The target is the Na+-translocating membrane potential-generating system MpsC domain-containing protein from Vallitalea.

Target sequence: MTKGQLEALISNKMVAFQREQLGRGAEGAKTYISNDMIVIRMKKSLTPAEKQLAMTKQGQGLIKEIRIQLESIIRPKLEELMESLTGAKVISIHNDISTKTGERIDMFIFNCNLEEQLKLD

Starting minibinder sequence: SNPLRYLLYIEELQLVLVIVYSKEEGTAKVYFHAFNPKAWIPSDKDKKEITKRILEYLKKGITKKKKLYKFVKKLLINFNDDEEKLEKLKAN

Backbone model:
């Protein structure tokens, strides 16, 4: 399996995960594997309700608060997904969303160098 | 101890297996991912049997990826063929 194949697989599974767990219709994802890290950029469309809220600073704050709580609830499932795709253990997760663009960035730190693992094939 | 990790792409089935083998514990974890959304995924029952057979193979000390890949590919194709035969019988 090449790095590019794994990146494509992770992107597709992450879009599906967001739809299944959060009801979000992500437009696409791009995944980057570098050493012990995976970065995922998702072009997440805000829901129609969230688009209305995002027109104000107060609404932008509400969107972020709700998403922070939802992410903490689903975090174990998100870690399981990433471990199932890499065979490596997640040490930490970092994420944020732009309420202006609807773009979401997830960063995962793993317990090993994923690029080196792929080369040892 | 560091487990052995194998990321196997079975192109004929559009199926990815992620295998984590701990020699010290004598255990294996196998994850199944469809690379193509319409790709076949083994049943939960068949996943358990496939995992058992992969572990038995690895316990023999045959840990080189090329040999493991050939074994896994043949194993999965056999399970897929049996499932296709069963579905054709039900359709008739």
């Amino acid at each position: 399996m090449t790095k590019g194949q794994l990146e494509a697989l992770i992107s597709n599974k992450m879009v599906a995960f967001q739809r299944e767990q959060l009801g979000r219709g992500a437009e696409g994802a791009k995944t980057y594997i570098s050493n012990d890290m995976i970065v995922i950029r998702m072009k997440k469309s805000l829901t129609p309700a969230e688009k209305q809220l995002a027109m104000t600073k107060q609404g932008q704050g509400l969107i972020k608060e709700i998403r922070i709580q939802l992410e903490s609830i689903i975090r174990p499932k998100l870690e399981e997904l990433m471990e199932s795709l890499t065979g490596a253990k997640v040490i930490s997760i970092h994420n944020d969303i732009s309420t202006k663009t609807g773009e979401r960035i997830d960063m995962f730190i793993f317990n090993c160098n994923l690029e080196e693992q792929l080369k040892l094939d | 101890s560091n487990p052995l990790r194998y990321l196997l792409y079975i192109e004929e089935l559009q199926l990815v297996l992620v295998i984590v083998y701990s020699k010290e514990e004598g255990t294996a974890k196998v994850y199944f991912h469809a690379f193509n959304p319409k790709a076949w995924i083994p049943s939960d029952k068949d996943k358990k049997e496939i995992t058992k057979r992969i572990l038995e193979y690895l316990k023999k000390g045959i840990t080189k990826k090329k040999k493991l890949y050939k074994f896994v590919k043949k194993l999965l194709i056999n399970f897929n063929d049996d499932e296709e035969k069963l579905e054709k019988l039900k359709a008739n």

All structures and binding outcomes described here are computed predictions, not measurements.

## Step 1: L7 and V16

Q: Binder L7, on strand 1, touches target M1 and L6, while binder V16, on strand 2, touches target M1 and L9. Is it true that L7->M + V16->R would impair recognition?

A: True, predicted recognition is impaired, and the starting design remains the parent sequence. No reliable binding arrangement emerges. A charged arginine among hydrophobic side chains is a plausible cause, though the two mutations cannot be judged separately.

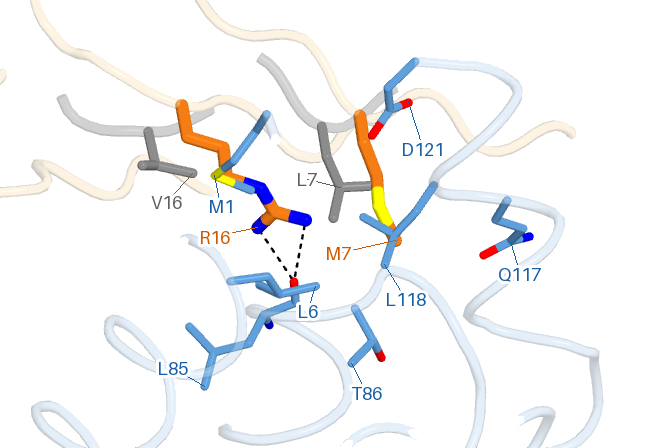
L7->M + V16->R near target M1, L6 and L85, with old side chains gray, new ones orange and target residues blue. The close-ups each come from a single predicted structure, whose polar contacts are dashed; the text goes by what most predictions agree on, which may be fewer bonds.

## Step 2: Y9 and V20

Q: Binder Y9, on strand 1, rests against target M1 and Q5, and binder V20, on strand 2, against target G87. Does the binder bind better with Y9->Q + V20->S?

A: No, predicted binding is far worse, and the binder cannot be placed with confidence. Both mutations trade nonpolar surface for smaller, polar groups, so either could loosen the fit.

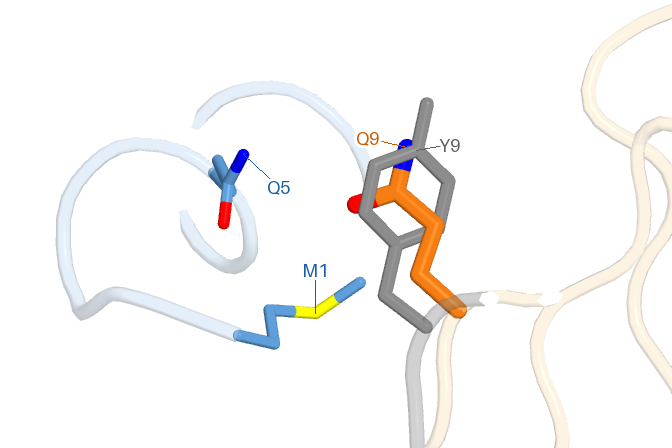
Y9->Q beside target M1 and Q5.

## Step 3: R5

Q: Binder R5, on strand 1, hydrogen-bonds to the backbone of target G87 and lies against G87, A88 and Q117. What is the expected effect of R5->Y?

A: It is expected to diminish binding greatly, leaving no dependable pose. Arginine carries hydrogen-bond donors on a long, flexible arm, and a rigid tyrosine probably cannot reach the target loop in the same way.

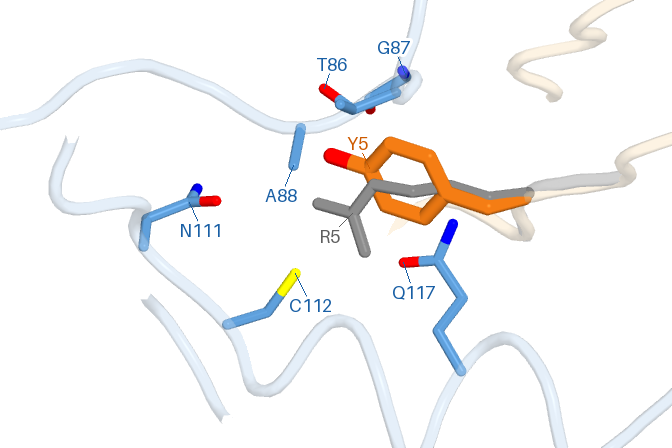
R5->Y laid onto the parent's pose, near target G87, A88 and Q117.

## Step 4: Y31 and H33

Q: On binder strand 3, Y31 touches target S84, while H33 contacts target L9, K13, S84 and L85 and hydrogen-bonds to the S84 backbone. Would Y31->T + H33->L impair recognition?

A: Yes, modelled recognition suffers. The binder sits differently, with its L33 against target Y32 and V39 and its T31 making no lasting contact. Leucine cannot replace histidine's hydrogen bond, which may explain the move, but losing the tyrosine could also contribute.

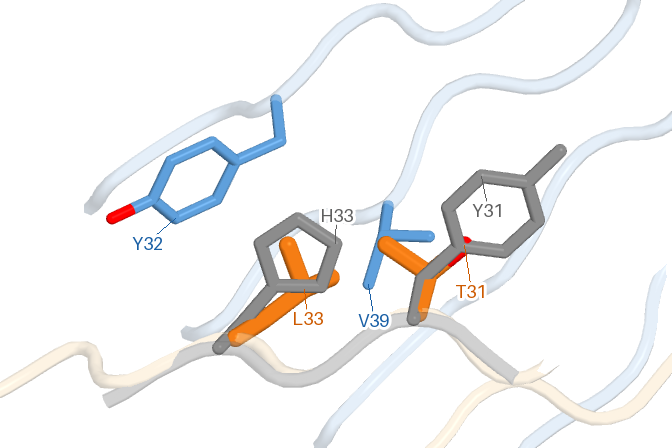
Y31->T + H33->L near target Y32 and V39, with the parent laid onto the variant's pose.

## Step 5: Y31

Q: Binder Y31 leans on target S84, near the end of a target helix. Is binding better with Y31->P alone?

A: No, it is predicted to be much worse, and no convincing complex forms. Proline removes the aromatic ring and lacks the backbone NH that helps strands pair, so it may disturb the binder's sheet as well as the contact.

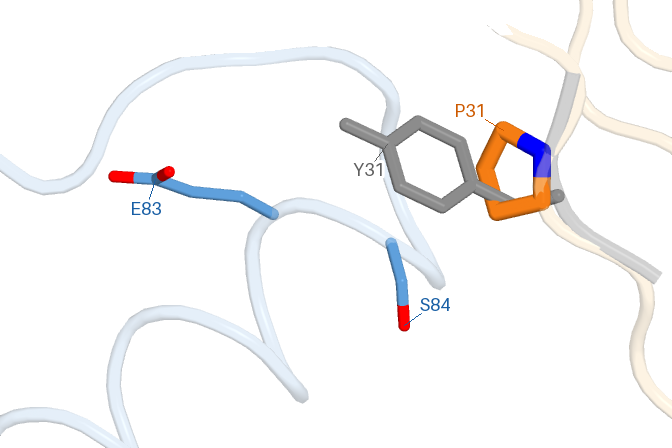
Y31->P laid onto the parent's pose, beside target E83 and S84.

## Step 6: R5 and E11

Q: Binder R5 engages target G87, A88 and Q117, whereas binder E11, in a loop, only grazes target Q5. What should we expect from R5->F + E11->K?

A: Expect a large loss of binding, with the binder's placement left uncertain. Phenylalanine cannot supply arginine's hydrogen bond, making it the likelier cause, although this step cannot rule out the charge reversal.

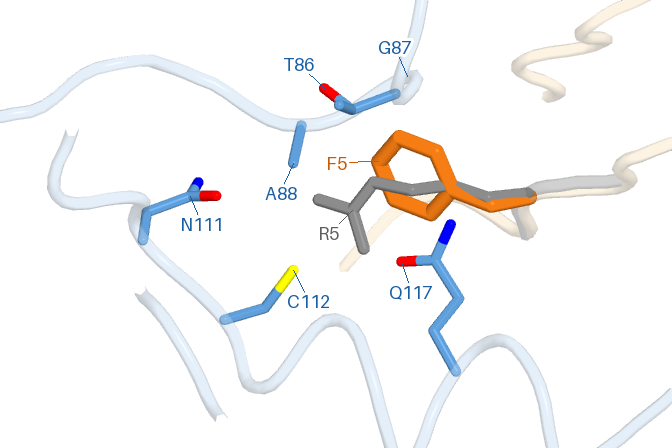
R5->F laid onto the parent's pose, near target G87, A88 and Q117.

## Step 7: L7

Q: Binder L7 contacts target M1 and L6 from strand 1. The claim is that L7->I would impair recognition. True?

A: Not true; predicted recognition improves, and I7 enters the parent sequence. It keeps target M1 and touches T86 in place of L6. Isoleucine is similarly hydrophobic but branches closer to the backbone, a shape that suits strands and may fit this patch better.

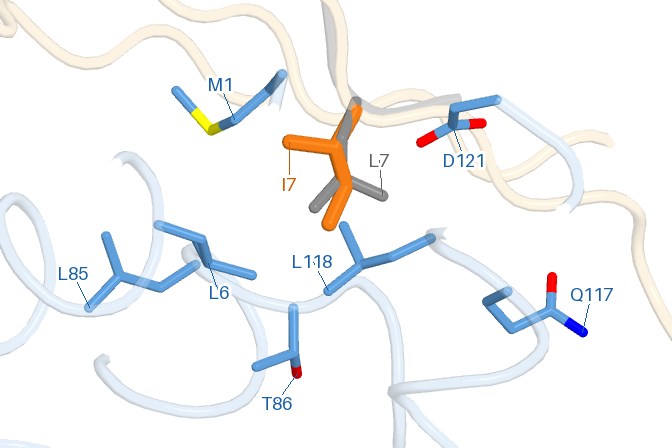
L7->I among target M1, L6 and T86.

## Step 8: H33

Q: Binder H33 now touches target K13, S84 and L85, hydrogen-bonding to both the backbone and side chain of S84. Does H33->F make binding better?

A: No, computed binding is far worse. The binder adopts another pose, with its F33 against target Y32, S34, M37 and V39. Phenylalanine offers a ring without histidine's nitrogens, which suggests that the bonds to target S84 help set the binder's position.

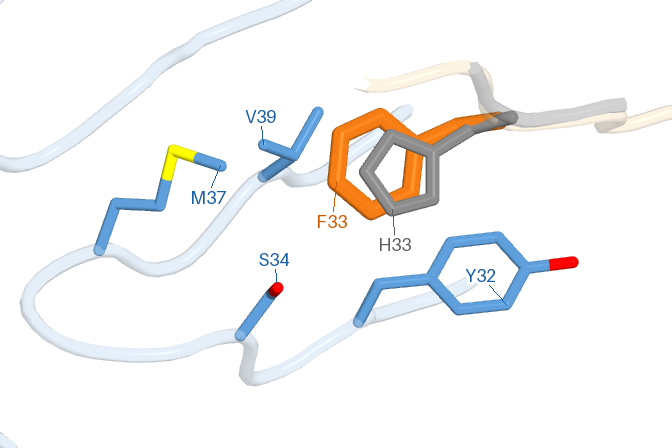
H33->F near target Y32, S34, M37 and V39, with the parent laid onto the variant's pose.

## Step 9: F35 and N78

Q: Binder F35, in a loop, lies against target M1 and L9, while binder N78, in helix 2, has no stable target contact. How is F35->Y + N78->E expected to affect binding?

A: It is expected to enhance binding, and both mutations join the parent sequence. Binder Y35 touches target M1, Q5 and L9 and hydrogen-bonds to the Q5 backbone, although the backbone of binder A34 loses its bond to target K13. Binder E78 stays out of the interface. The added hydroxyl is a reasonable explanation, but its effect is not isolated.

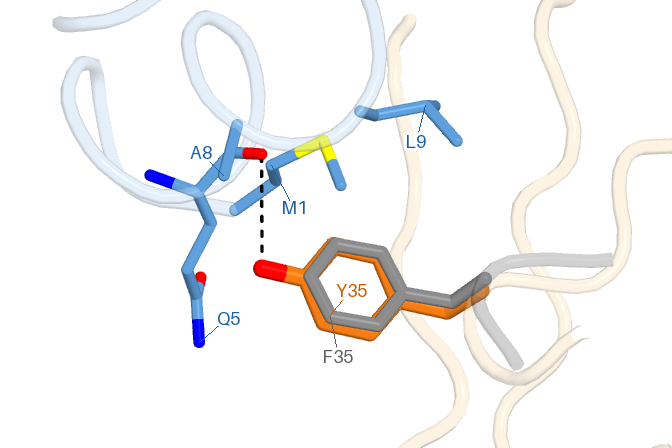
F35->Y beside target M1, Q5, A8 and L9.

## Step 10: R5

Q: Binder R5 still bonds to the target G87 backbone, and now touches target C112 along with G87, A88 and Q117. Is it true that R5->F alone would impair recognition?

A: True, predicted recognition is severely impaired, with no trustworthy pose. This time the loss needs no change at binder E11. Tyrosine and phenylalanine both fare badly here, pointing to a need for arginine's reach and hydrogen bonding.

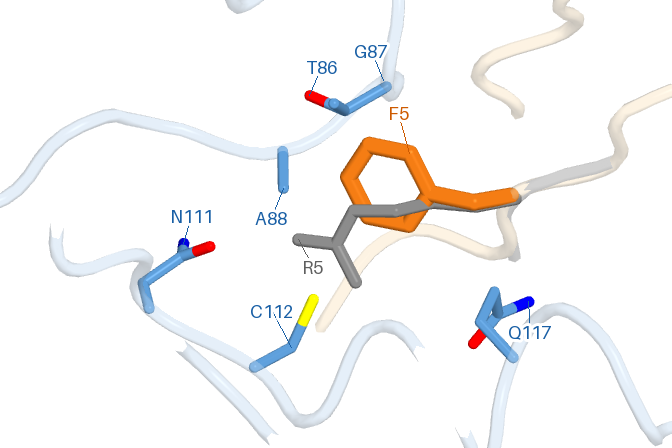
R5->F laid onto the parent's pose, near target G87, C112 and Q117.

## Step 11: Y31

Q: In the current parent sequence, Y31 touches target S84 and also hydrogen-bonds to target E83. Does the binder do better with Y31->L?

A: No, modelled binding is much worse. Binder L31 keeps the target S84 contact but cannot bond to E83. Binder A34 regains its bond to target K13, yet binder R5 loses target C112, and binder H33 loses target K13 and its bond to the S84 side chain. The tyrosine may therefore help seat the neighbouring parts of the interface.

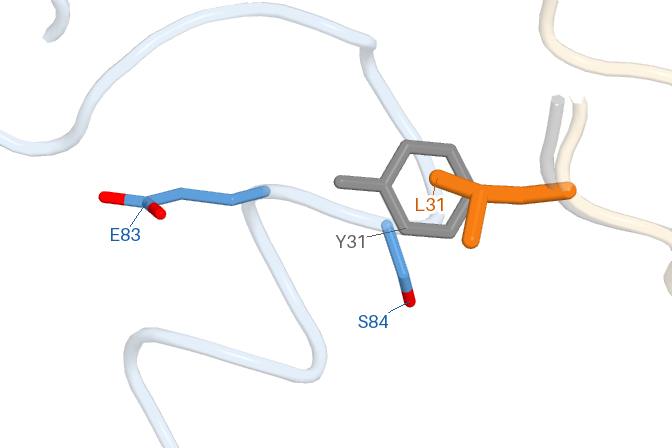
Y31->L beside target E83 and S84.

## Step 12: I7 and Y35

Q: Binder I7 touches target M1 and T86, and binder Y35 touches target M1, Q5 and L9 while bonding to the Q5 backbone. What is the expected effect of I7->L + Y35->F?

A: It is expected to diminish binding. Binder L7 touches only target L6, and binder F35 keeps target Q5 and L9 without the hydrogen bond. Gains elsewhere do not compensate: binder H33 meets target L9, binder A34 bonds to target K13, and binder K65 forms a salt bridge with target D121. Since binder E78 stays, at least one of I7 and Y35 appears to matter.

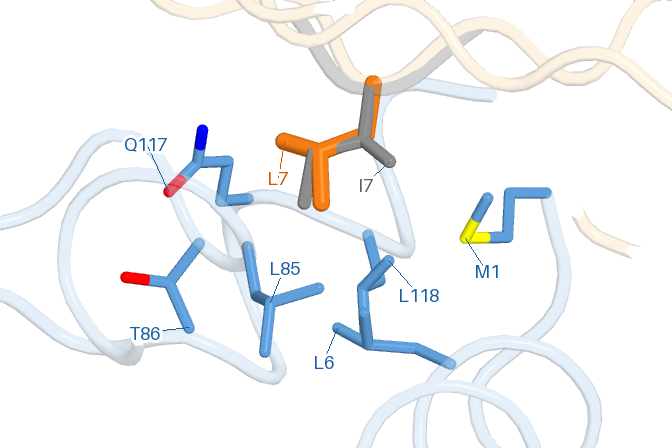
I7->L among target M1, L6 and T86.

## Step 13: Y9

Q: Binder Y9 sits against target M1 and Q5. Would Y9->F impair recognition?

A: No, predicted recognition stays about steady, and the parent sequence keeps Y9. Binder F9 touches the same two target residues, suggesting that the ring provides the contact and the hydroxyl adds little.

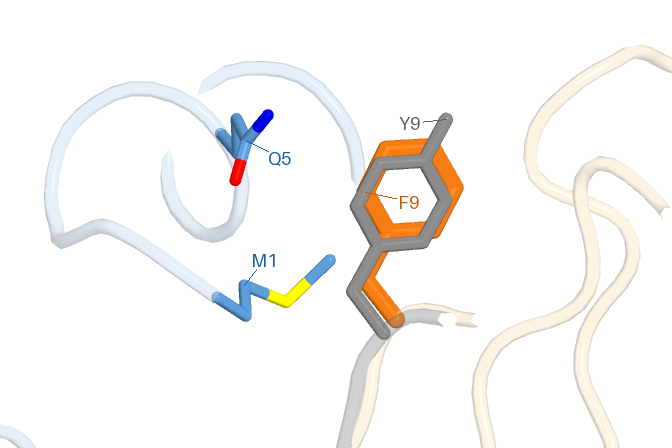
Y9->F beside target M1 and Q5.

## Step 14: K73 and N80

Q: Binder K73 and N80, both in helix 2, have no persistent contact with the target. Is binding better with K73->R + N80->M?

A: No, it is predicted to be about the same, and neither mutation is kept. The new side chains do not engage the target either, which probably explains the indifference.

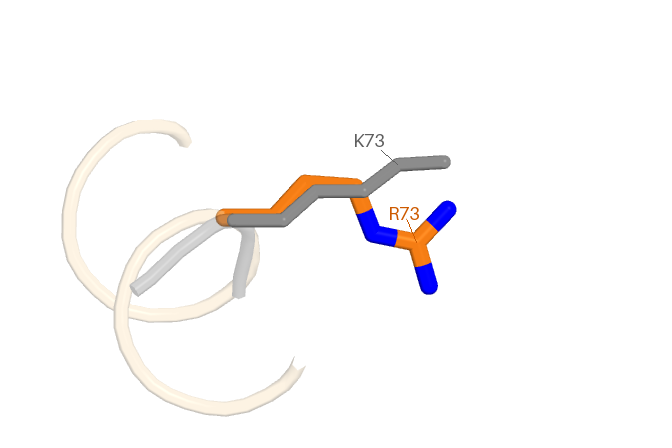
K73->R, with no target residue close enough to draw.

## Step 15: V18 and H33

Q: Binder V18, on strand 2, touches target S84 and L85. Binder H33 touches those two and target K13, and hydrogen-bonds to S84. What should V18->H + H33->Y do to binding?

A: It is expected to diminish binding sharply, and no clear pose emerges. Both replacements are larger and may crowd target S84 and L85, while tyrosine is unlikely to reproduce histidine's bonding geometry. Their individual shares are unknown.

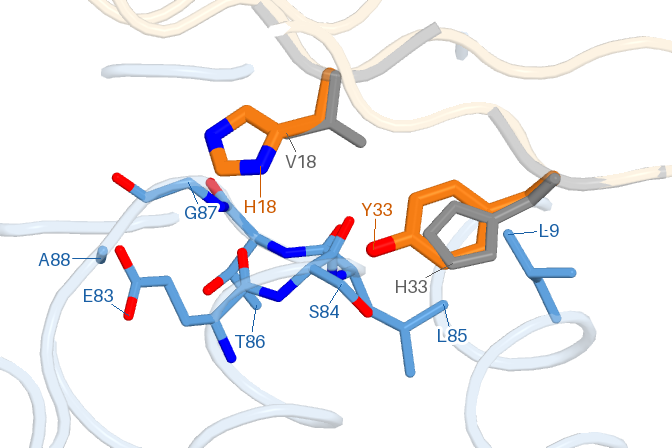
V18->H + H33->Y laid onto the parent's pose, near target L9, S84 and L85.

## Step 16: P37

Q: Binder P37 lies in a loop and makes no lasting target contact. Is it true that P37->D would impair recognition?

A: Not true; computed recognition improves, and D37 joins the parent sequence. It has no stable target contact either, but the backbone of binder A34 regains its bond to target K13, while binder H33 loses touch with K13. Removing proline may let the loop settle differently, though the contacts alone do not explain the gain.

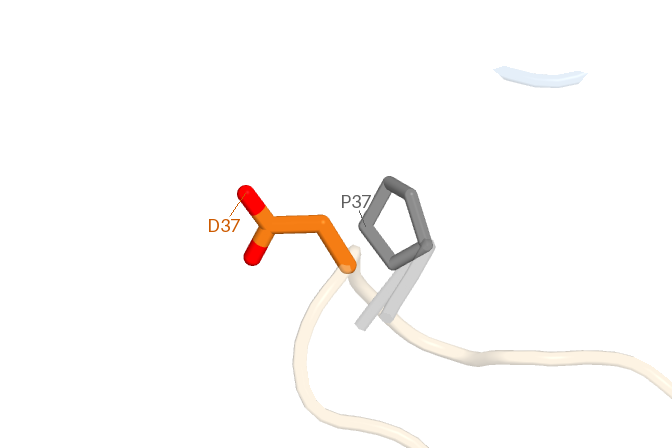
P37->D, with no target residue close enough to draw.

## Step 17: K65

Q: Binder K65, in helix 2, hydrogen-bonds to the backbone of target L118. Does the binder bind better with K65->E?

A: No, predicted binding is about the same, so K65 stays. Binder E65 only brushes target Q117, and the backbone of binder R5 gains a hydrogen bond to Q117. Either the lysine's bond matters little, or the new one may offset its loss.

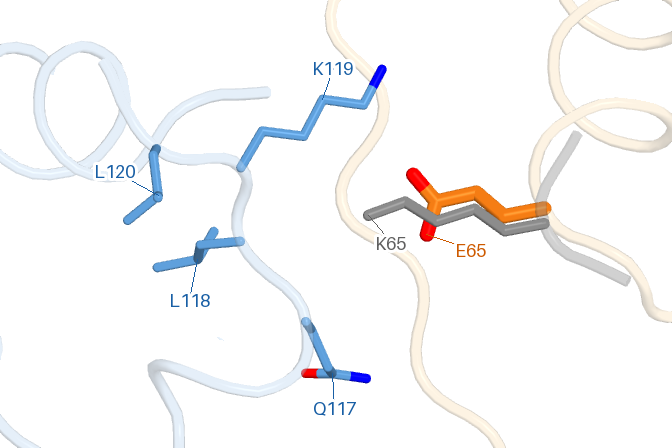
K65->E near target Q117, L118, K119 and L120.

## What the target wants from a binder

The best design carries L7->I + F35->Y + P37->D + N78->E. It is predicted to bind far better than the starting design, with a confidently modelled interface.

Final sequence: SNPLRYILYIEELQLVLVIVYSKEEGTAKVYFHAYNDKAWIPSDKDKKEITKRILEYLKKGITKKKKLYKFVKKLLIEFNDDEEKLEKLKAN

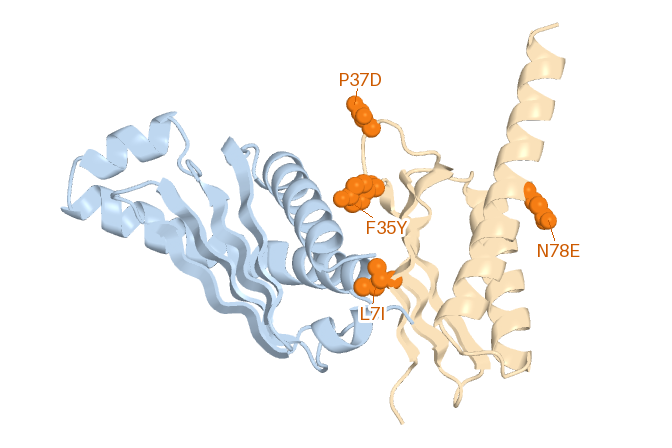
The whole final complex, with the target pale blue, the binder pale orange and side chains that differ from the start as orange spheres.

The predictions favor a sheet that covers target M1, L9 and the stretch from S84 to A88. The clearest preferences are arginine at binder position 5, bonding to the target G87 backbone; histidine at 33, bonding to target S84; and tyrosine at 31, resting against that same serine.

Around these, they favor compact hydrophobic side chains on the binder: isoleucine over leucine at 7, and probably the valines at 16, 18 and 20, each changed only alongside another mutation. Either tyrosine or phenylalanine serves at binder position 9. In the binder loop after strand 3, aspartate is preferred to proline at 37. Tyrosine at 35 covers target M1, Q5 and L9, though its benefit is never isolated and its hydrogen bond is absent from the final model.

The predictions argue against aromatic replacements for binder R5 or H33, against proline or leucine at 31 and, less certainly, against polar or charged replacements for the valines. The mutations tried at binder positions 65, 73 and 80 make little difference to predicted binding.